# Side-chain replacements in a nanobody against a bacterial VOC domain protein

A tryptophan in a helix near the C-terminus marked the binding site on the target, a bacterial VOC domain-containing protein. Around it lay a second tryptophan in a loop, a hydrophobic patch and exposed glutamates. All structures and outcomes described here came from a structure prediction model, and none was tested experimentally.

Target sequence: MIRHISAIAEVVDDVDAAVEFYRDVLGLTVEHKPGGYYATVEIAGALHFSIWSRSAAAEATFGDRAAVDRIPLGFSVEFEVDSVNDATDAIGERRWDVVQSPKTESWGQSTSRFMLPSGMLGGFSETPWARRISQDLKATSE

Starting nanobody, 112 residues: EVQLVESGGGLVQAGGSLRLSCVASGITVRMATLAWYRQPPGNERDWVATIVKQFRVYADSVKGRFTVSRDNAKNTLYLQMNSLEPEDTATYYCWDHNFKIWGQGTLVTVSS

Co-folded model of the target and the binder:
Amino acid sequence: MIRHISAIAEVVDDVDAAVEFYRDVLGLTVEHKPGGYYATVEIAGALHFSIWSRSAAAEATFGDRAAVDRIPLGFSVEFEVDSVNDATDAIGERRWDVVQSPKTESWGQSTSRFMLPSGMLGGFSETPWARRISQDLKATSE
Amino acid sequence: EVQLVESGGGLVQAGGSLRLSCVASGITVRMATLAWYRQPPGNERDWVATIVKQFRVYADSVKGRFTVSRDNAKNTLYLQMNSLEPEDTATYYCWDHNFKIWGQGTLVTVSS
């Protein structure tokens, strides 16, 4: 079951250059480390909106920062799901290729990744606190 | 560089209250996704509470007793802990989700 979009990232070769566009041309607040692989964009409507280096996406997906040719440039989307294992199995049974099998991090987040029909990077995430967001949304509906 | 520094831990009697602080540098608390985790003695680190955008979410074991908040002017995350019980004894850690950074932890001991 897909719950919500957990993250949107623009995957780029040059994070510093992309930061200049979002900050200086679009006028958004951006937090980044110069020369870093990742930047956070403050914007309503997304839990997380970021700029993500192609090389860091290759590391996250394939365990190999040099595997950039396998990571498309463009927008990546992560879908928060009830179970990354189940969601990943379901798309595999429907003959959709998975490019990163499920893995779980020490903070309890699990991820998997696949290519979207457009050829762009997509994925599933399962985050310890994410199921609580849906409950809080219901609690704050008045 | 990104740093998270917790403080406010200590010894407290059951039923008591304590407020933990996590002072951030190198990131802006207003923009961050920040969480509290705790590690009871001899156990794994467990999620406690998260602040993300307008959402404040809690583990079932602390809901109603603990409140997470932030002060953007001081760049600080807080955890207000009320109605403390001995099973709340743990080292409490601040966590930044975006940059994957842990604080050093602060020990809370709840005596019977």

Residues were numbered sequentially along each chain, not by an antibody scheme. In the starting complex, the binder's CDR1 met target E31, E42 and H48. CDR2 covered target L47 and the helical face bearing W129, R132 and I133, while CDR3 and nearby framework residues gathered around target W107. Each variant was made from the running best and compared with it.

## The tryptophan loop and the acidic edge

The replacement K100->P in CDR3 made the binder much less likely to bind, by the model. Proline lay against target W107 as lysine had, but binder H97 lost contact with target W129. Proline restricts the backbone, so it may have shifted the rest of the loop.

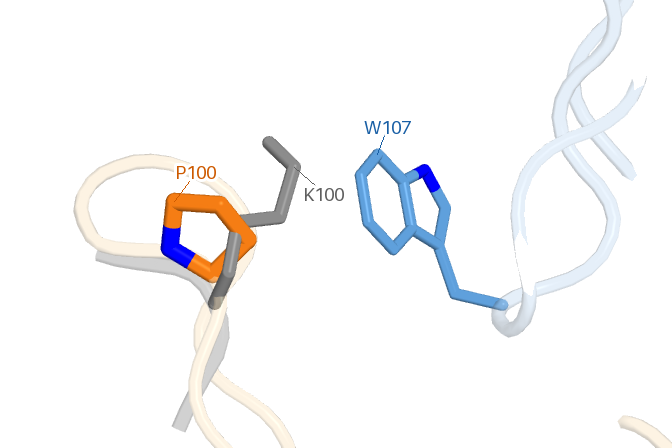
Binder K100->P beside target W107, with the old side chain gray, the new one orange and target residues blue. Each close-up shows one of several predicted models, with close polar atoms joined by dashes; some don't hold up in repeat predictions, and the text doesn't count them.

G26->S and I27->R, made together in CDR1, raised the predicted likelihood of binding, and this variant became the running best. Binder G26 and I27 had only grazed target E31. R27 did the same, S26 made no stable contact, and binder M31 moved off target T29. A positive charge near E31 may have helped, but the contacts did not explain the gain, and neither replacement was made alone.

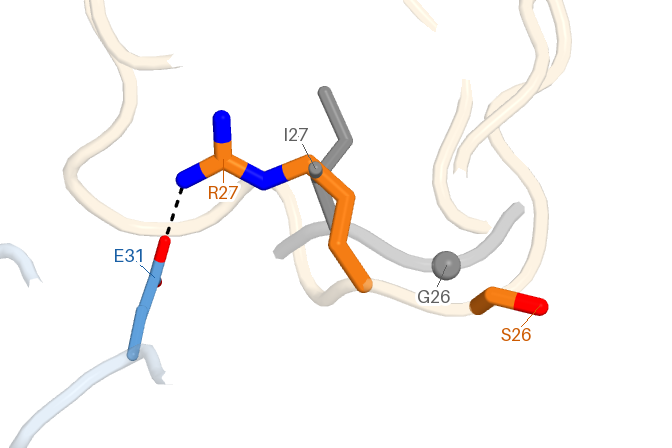
Binder G26->S and I27->R near target E31.

## The hydrophobic patch and the region around target H48

With V52->R in CDR2, the model judged binding much less likely. Valine had rested on target I133, whereas the arginine variant could not be placed on the target with confidence. A long, charged side chain was probably hard to accommodate in these largely nonpolar surroundings.

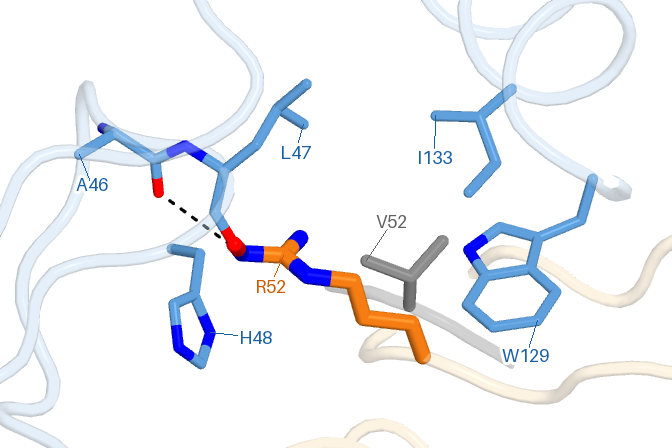
Binder V52->R with target A46, L47, H48, W129 and I133.

F55->L, also in CDR2, lowered the predicted chance of binding. Phenylalanine had spanned target L47 and I133, but leucine reached only I133. Binder M31 picked up contacts with target T29 and V30, which evidently did not compensate. The broad aromatic ring seemed better able to cover the patch.

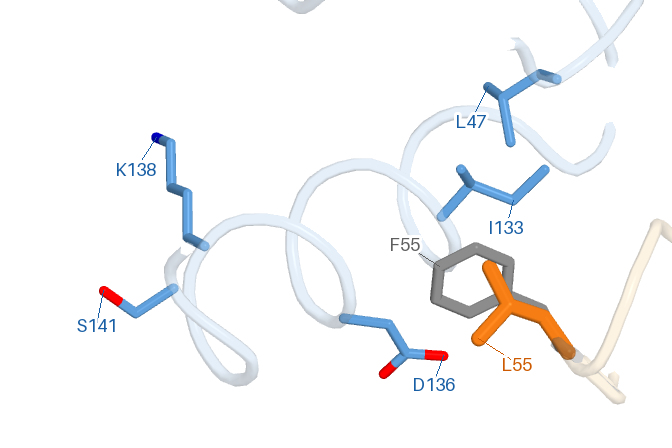
Binder F55->L with target L47, I133 and D136 among the residues drawn.

A variant combining V52->R with W95->F in CDR3 was far less likely to bind, by the model. Binder V52 had contacted target I133 and binder W95 had lain against target W107, but no reliable arrangement emerged after the replacements. Arginine alone had already had this effect, so the smaller ring at position 95 could not be assessed.

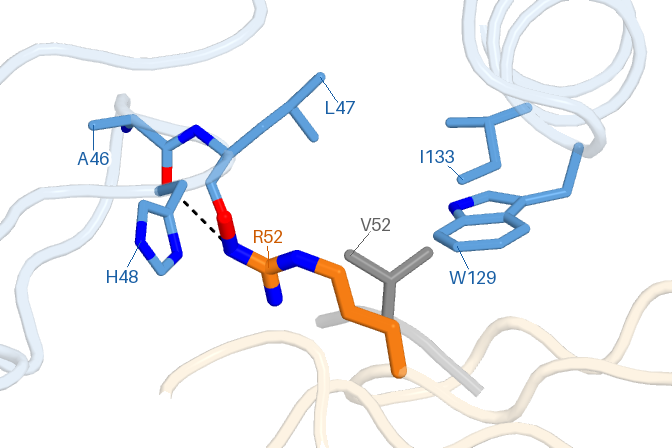
Binder V52->R, from the variant also carrying W95->F, near target L47, H48, W129 and I133.

T33->P at the end of CDR1 sharply reduced the predicted likelihood of binding. Threonine had hydrogen-bonded to target H48 and sat against both H48 and W129. With proline, the model found no convincing complex. Proline has neither a hydroxyl nor a backbone NH, so lost hydrogen bonding or a distorted backbone could have been responsible.

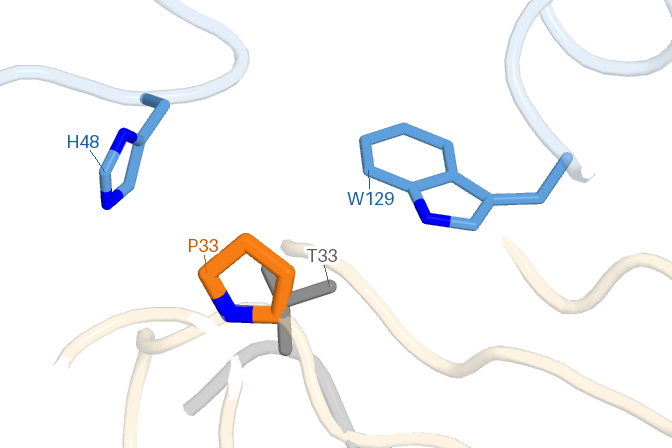
Binder T33->P with target H48 and W129.

The model also rated N98->I in CDR3 much less likely to bind. Asparagine had only brushed target Y38, T40 and H48, yet the isoleucine variant had no dependable placement. Such light contacts did not explain the loss, although a small polar residue may have suited the available space or the shape of the loop.

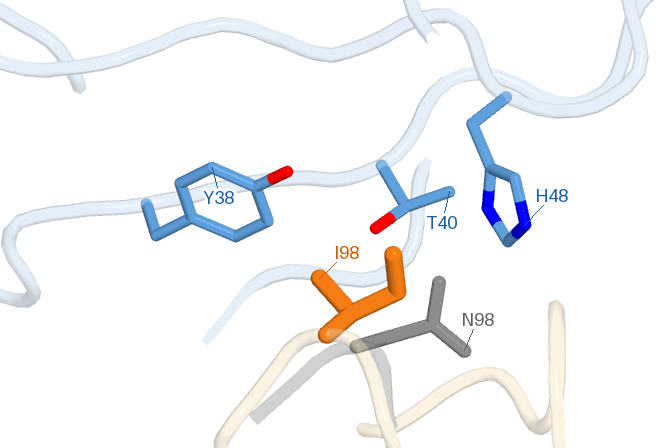
Binder N98->I facing target Y38, T40 and H48.

V52->S in CDR2 left the binder far less likely to bind in the prediction. Serine gave up valine's contact with target I133 and found no lasting substitute. Binder K53 lost its hydrogen bonds to the backbone of target I43 and A46, and binder T33 no longer nestled against target H48. Binder F55 gained contact with target W129, and binder K63 formed a salt bridge with target D136. This rearrangement suggested that nonpolar bulk at position 52 helped to seat its neighbors.

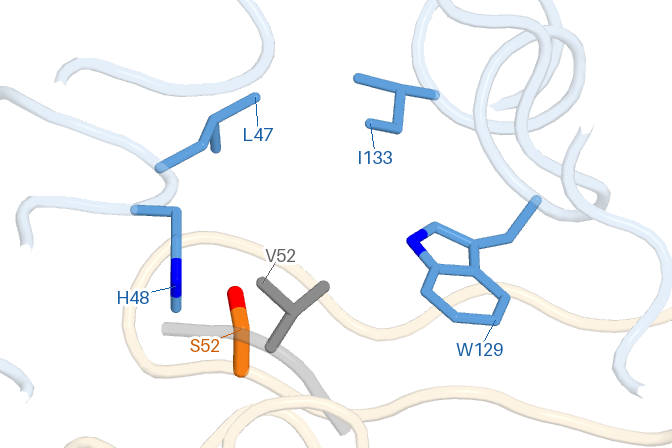
Binder V52->S with target L47, H48, W129 and I133.

## The target's E42–L47 loop and the adjoining helix

Pairing R30->Y in CDR1 with K53->R in CDR2 made predicted binding much less likely. Binder R30 had formed a salt bridge with target E42, which the uncharged tyrosine scarcely reached. R53 preserved lysine's hydrogen bonds to the backbone of target I43 and A46 but not its contact with L47. Binder W47 also came away from target R132. Losing the charge pair was a plausible cause, though the two replacements could not be separated.

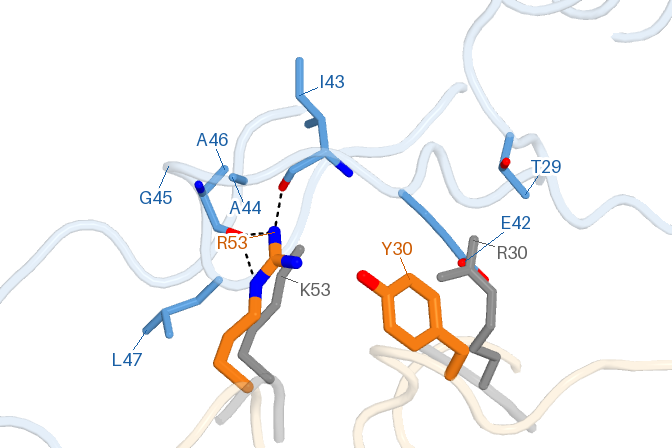
Binder R30->Y and K53->R beside the target loop carrying E42, I43, A46 and L47.

After T50->I in CDR2, the binder was about as likely to bind as before, by the model, and the replacement was not carried forward. Isoleucine sat on target W129 as threonine had, while binder T33 lost its own contact with that ring. The position appeared to accept either branched side chain, with no need for the hydroxyl.

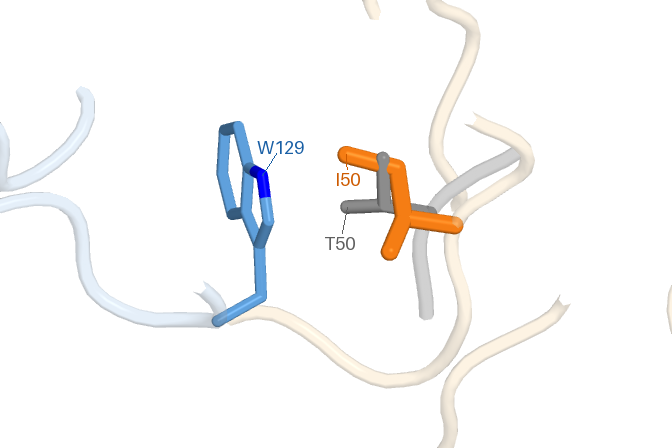
Binder T50->I against target W129.

K53->N in CDR2 gave a variant that the model considered less likely to bind. Asparagine still hydrogen-bonded to the backbone of target A46, but lacked lysine's bond to I43 and its contact with L47. Binder N98 settled against target H48 as binder T33 packed against it less. Lysine probably fitted because its long carbon chain could lie along L47 while its amino group reached the loop's carbonyls.

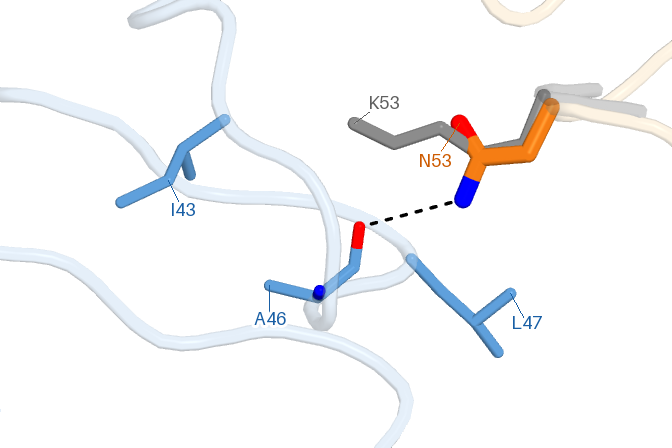
Binder K53->N with target I43, A46 and L47.

V52->L in CDR2 made binding more likely, by the model, and was carried into the running best. Where valine had touched target I133, leucine rested on target L47. Given the results with arginine and serine, the position seemed to suit an aliphatic side chain, and leucine's extra reach may have filled the space more closely.

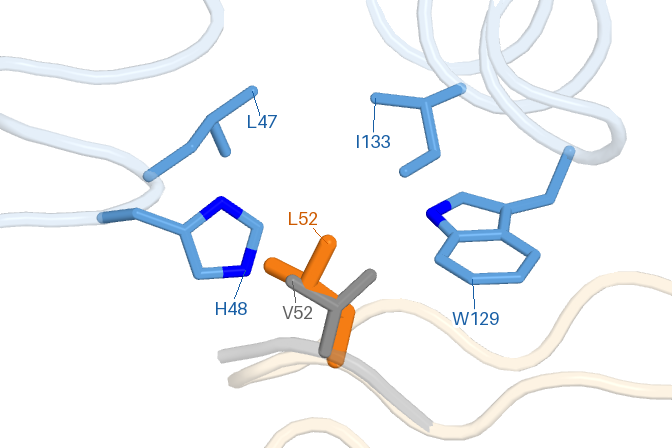
Binder V52->L with target L47, H48, W129 and I133.

## The surfaces facing the CDR loops

The predicted likelihood of binding fell with K100->V in CDR3. Both side chains contacted target W107, so the contacts offered no clear explanation. Since proline had also been unfavorable, lysine's length or charge may have mattered, as either can favor lying across an indole ring.

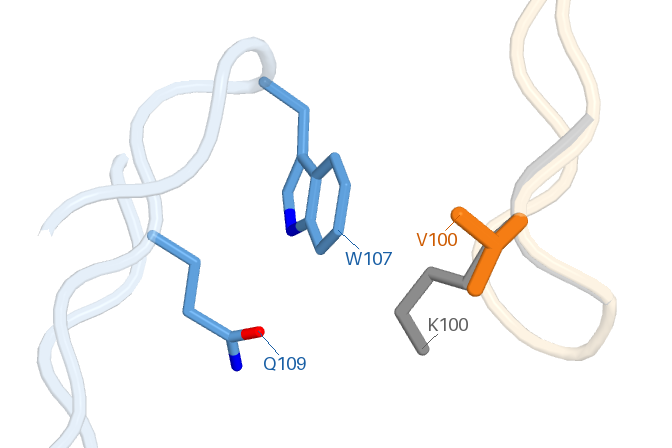
Binder K100->V with target W107 and Q109.

A variant carrying M31->H in CDR1 and W95->M in CDR3 was less likely to bind, according to the model. Histidine kept methionine's contact with target E42, but the side chain at binder position 95 moved from target W107 to W129. Binder Y37 lost its hydrogen bond to the W107 backbone, while binder W102 gained one to the backbone of target S106. Binder R30 lost its salt bridge with target E42, and so did binder R27 with target E31, a pairing present in the running best by this stage. With both regions disturbed, neither replacement could be singled out.

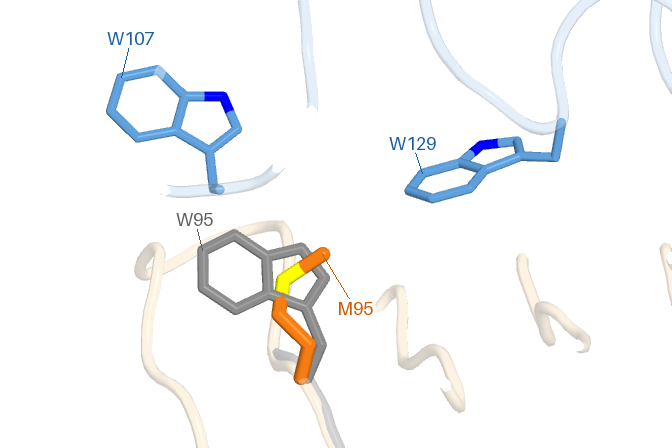
Binder W95->M, from the variant also carrying M31->H, with target W107 and W129.

L52->P in CDR2 caused a large drop in the modelled chance of binding. Leucine had leaned on target L47, and with proline the model could not settle on a bound position. Although nonpolar, proline is short and constrains the backbone, so it probably could not fill the same space or preserve the loop's shape.

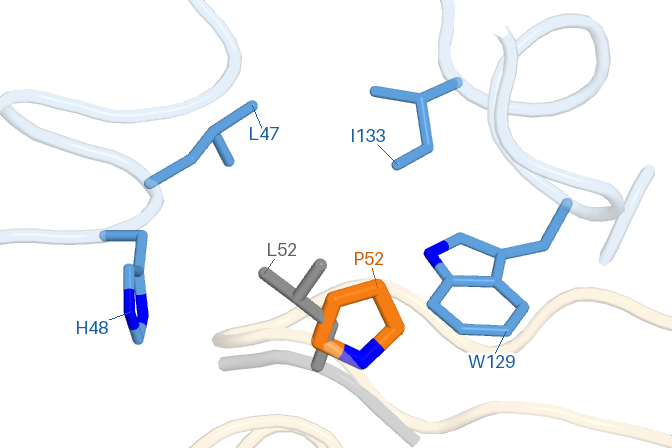
Binder L52->P with target L47, H48, W129 and I133.

With R27->P in CDR1, the binder became less likely to bind in the prediction. The salt bridge to target E31 disappeared, and proline made no persistent contact. Binder T28 lost its hydrogen bonds to E31, and binder F99 left target Y38. New contacts from binder M31 to target E31 and from binder N98 to target T40 did not offset this. The loss could have reflected the missing charge, a bent backbone or both.

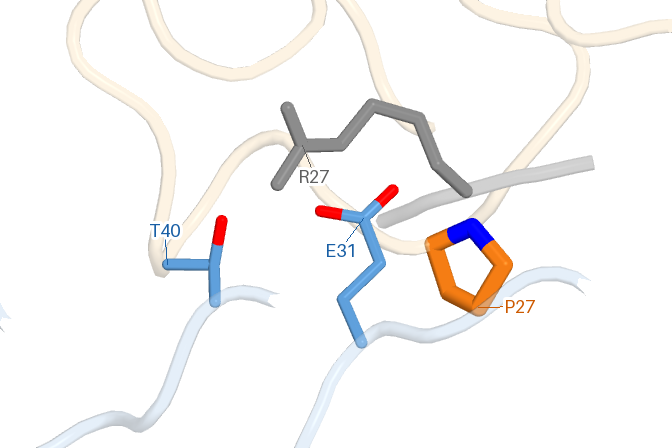
Binder R27->P with target E31 and T40.

Y58->F in CDR2 together with N98->F in CDR3 was much less likely to bind, by the model. Binder Y58 had hydrogen-bonded to target R132 through its backbone, and binder N98 had lightly touched target Y38, T40 and H48. The variant yielded no trustworthy complex. Phenylalanine at position 58 could in principle have kept a backbone bond, and isoleucine at 98 had already fared poorly. Position 98 was therefore the likelier cause, though this remained an inference.

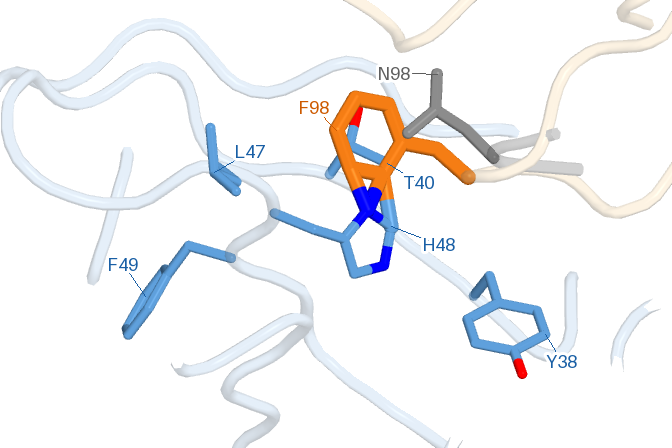
Binder N98->F, from the variant also carrying Y58->F, near target Y38, T40 and H48.

M31->I in CDR1 increased the predicted likelihood of binding, and the variant became the running best. Methionine had contacted target E42, whereas isoleucine lay against both E31 and E42. Binder V2 also gained contact with target P34, and binder F99 formed a backbone hydrogen bond to target K33. The compact, branched side chain may have fitted against the glutamates' carbon atoms and let this edge of the binder sit closer.

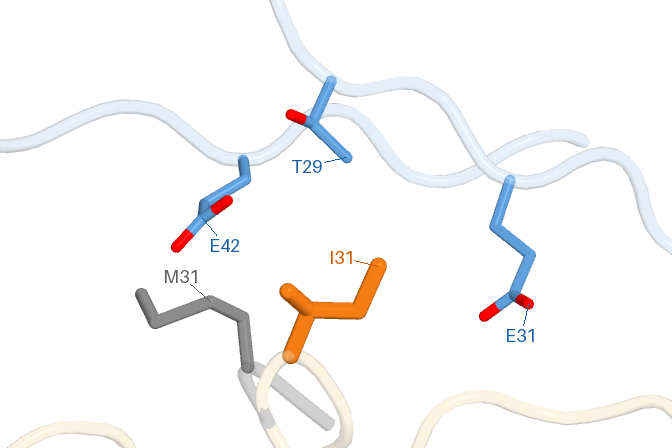
Binder M31->I with target T29, E31 and E42.

## The complete interface

The best design overall carried G26->S, I27->R, M31->I and V52->L. By the model, it was much more likely to bind than the starting nanobody, and its interface was predicted with confidence.

Final sequence: EVQLVESGGGLVQAGGSLRLSCVASSRTVRIATLAWYRQPPGNERDWVATILKQFRVYADSVKGRFTVSRDNAKNTLYLQMNSLEPEDTATYYCWDHNFKIWGQGTLVTVSS

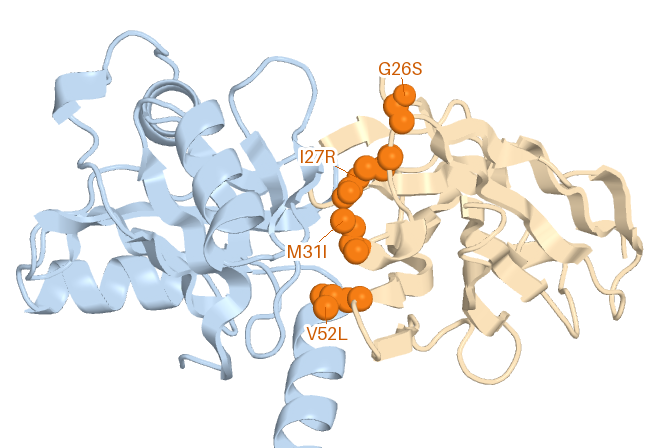
The final complex, with the target pale blue, the binder pale orange and side chains that differ from the start shown as orange spheres.

At the target's acidic edge, the predictions favored binder R27 and R30 opposite target E31 and E42, with binder T28 hydrogen-bonding to E31 and a branched nonpolar I31 touching both glutamates. At the hydrophobic patch, they favored leucine at binder position 52 and phenylalanine at 55. Lysine at 53 reached the target's loop backbone, and threonine at 33 hydrogen-bonded to target H48.

Target W107 was held by binder Y37, W95, K100 and W102, with lysine preferred at 100. The helical face around target W129 and R132 was covered by binder W47, T50, V57 and H97, with polar contacts from Y58 and D60. Of these helix-facing positions, only 50 was varied alone, and it accepted isoleucine equally well.

The predictions disfavored proline at binder positions 27, 33, 52 and 100, serine or arginine at 52, and the smaller side chains tried at 53, 55 and 100. They also argued against hydrophobic bulk at 98, even though the asparagine there made little direct contact with the target.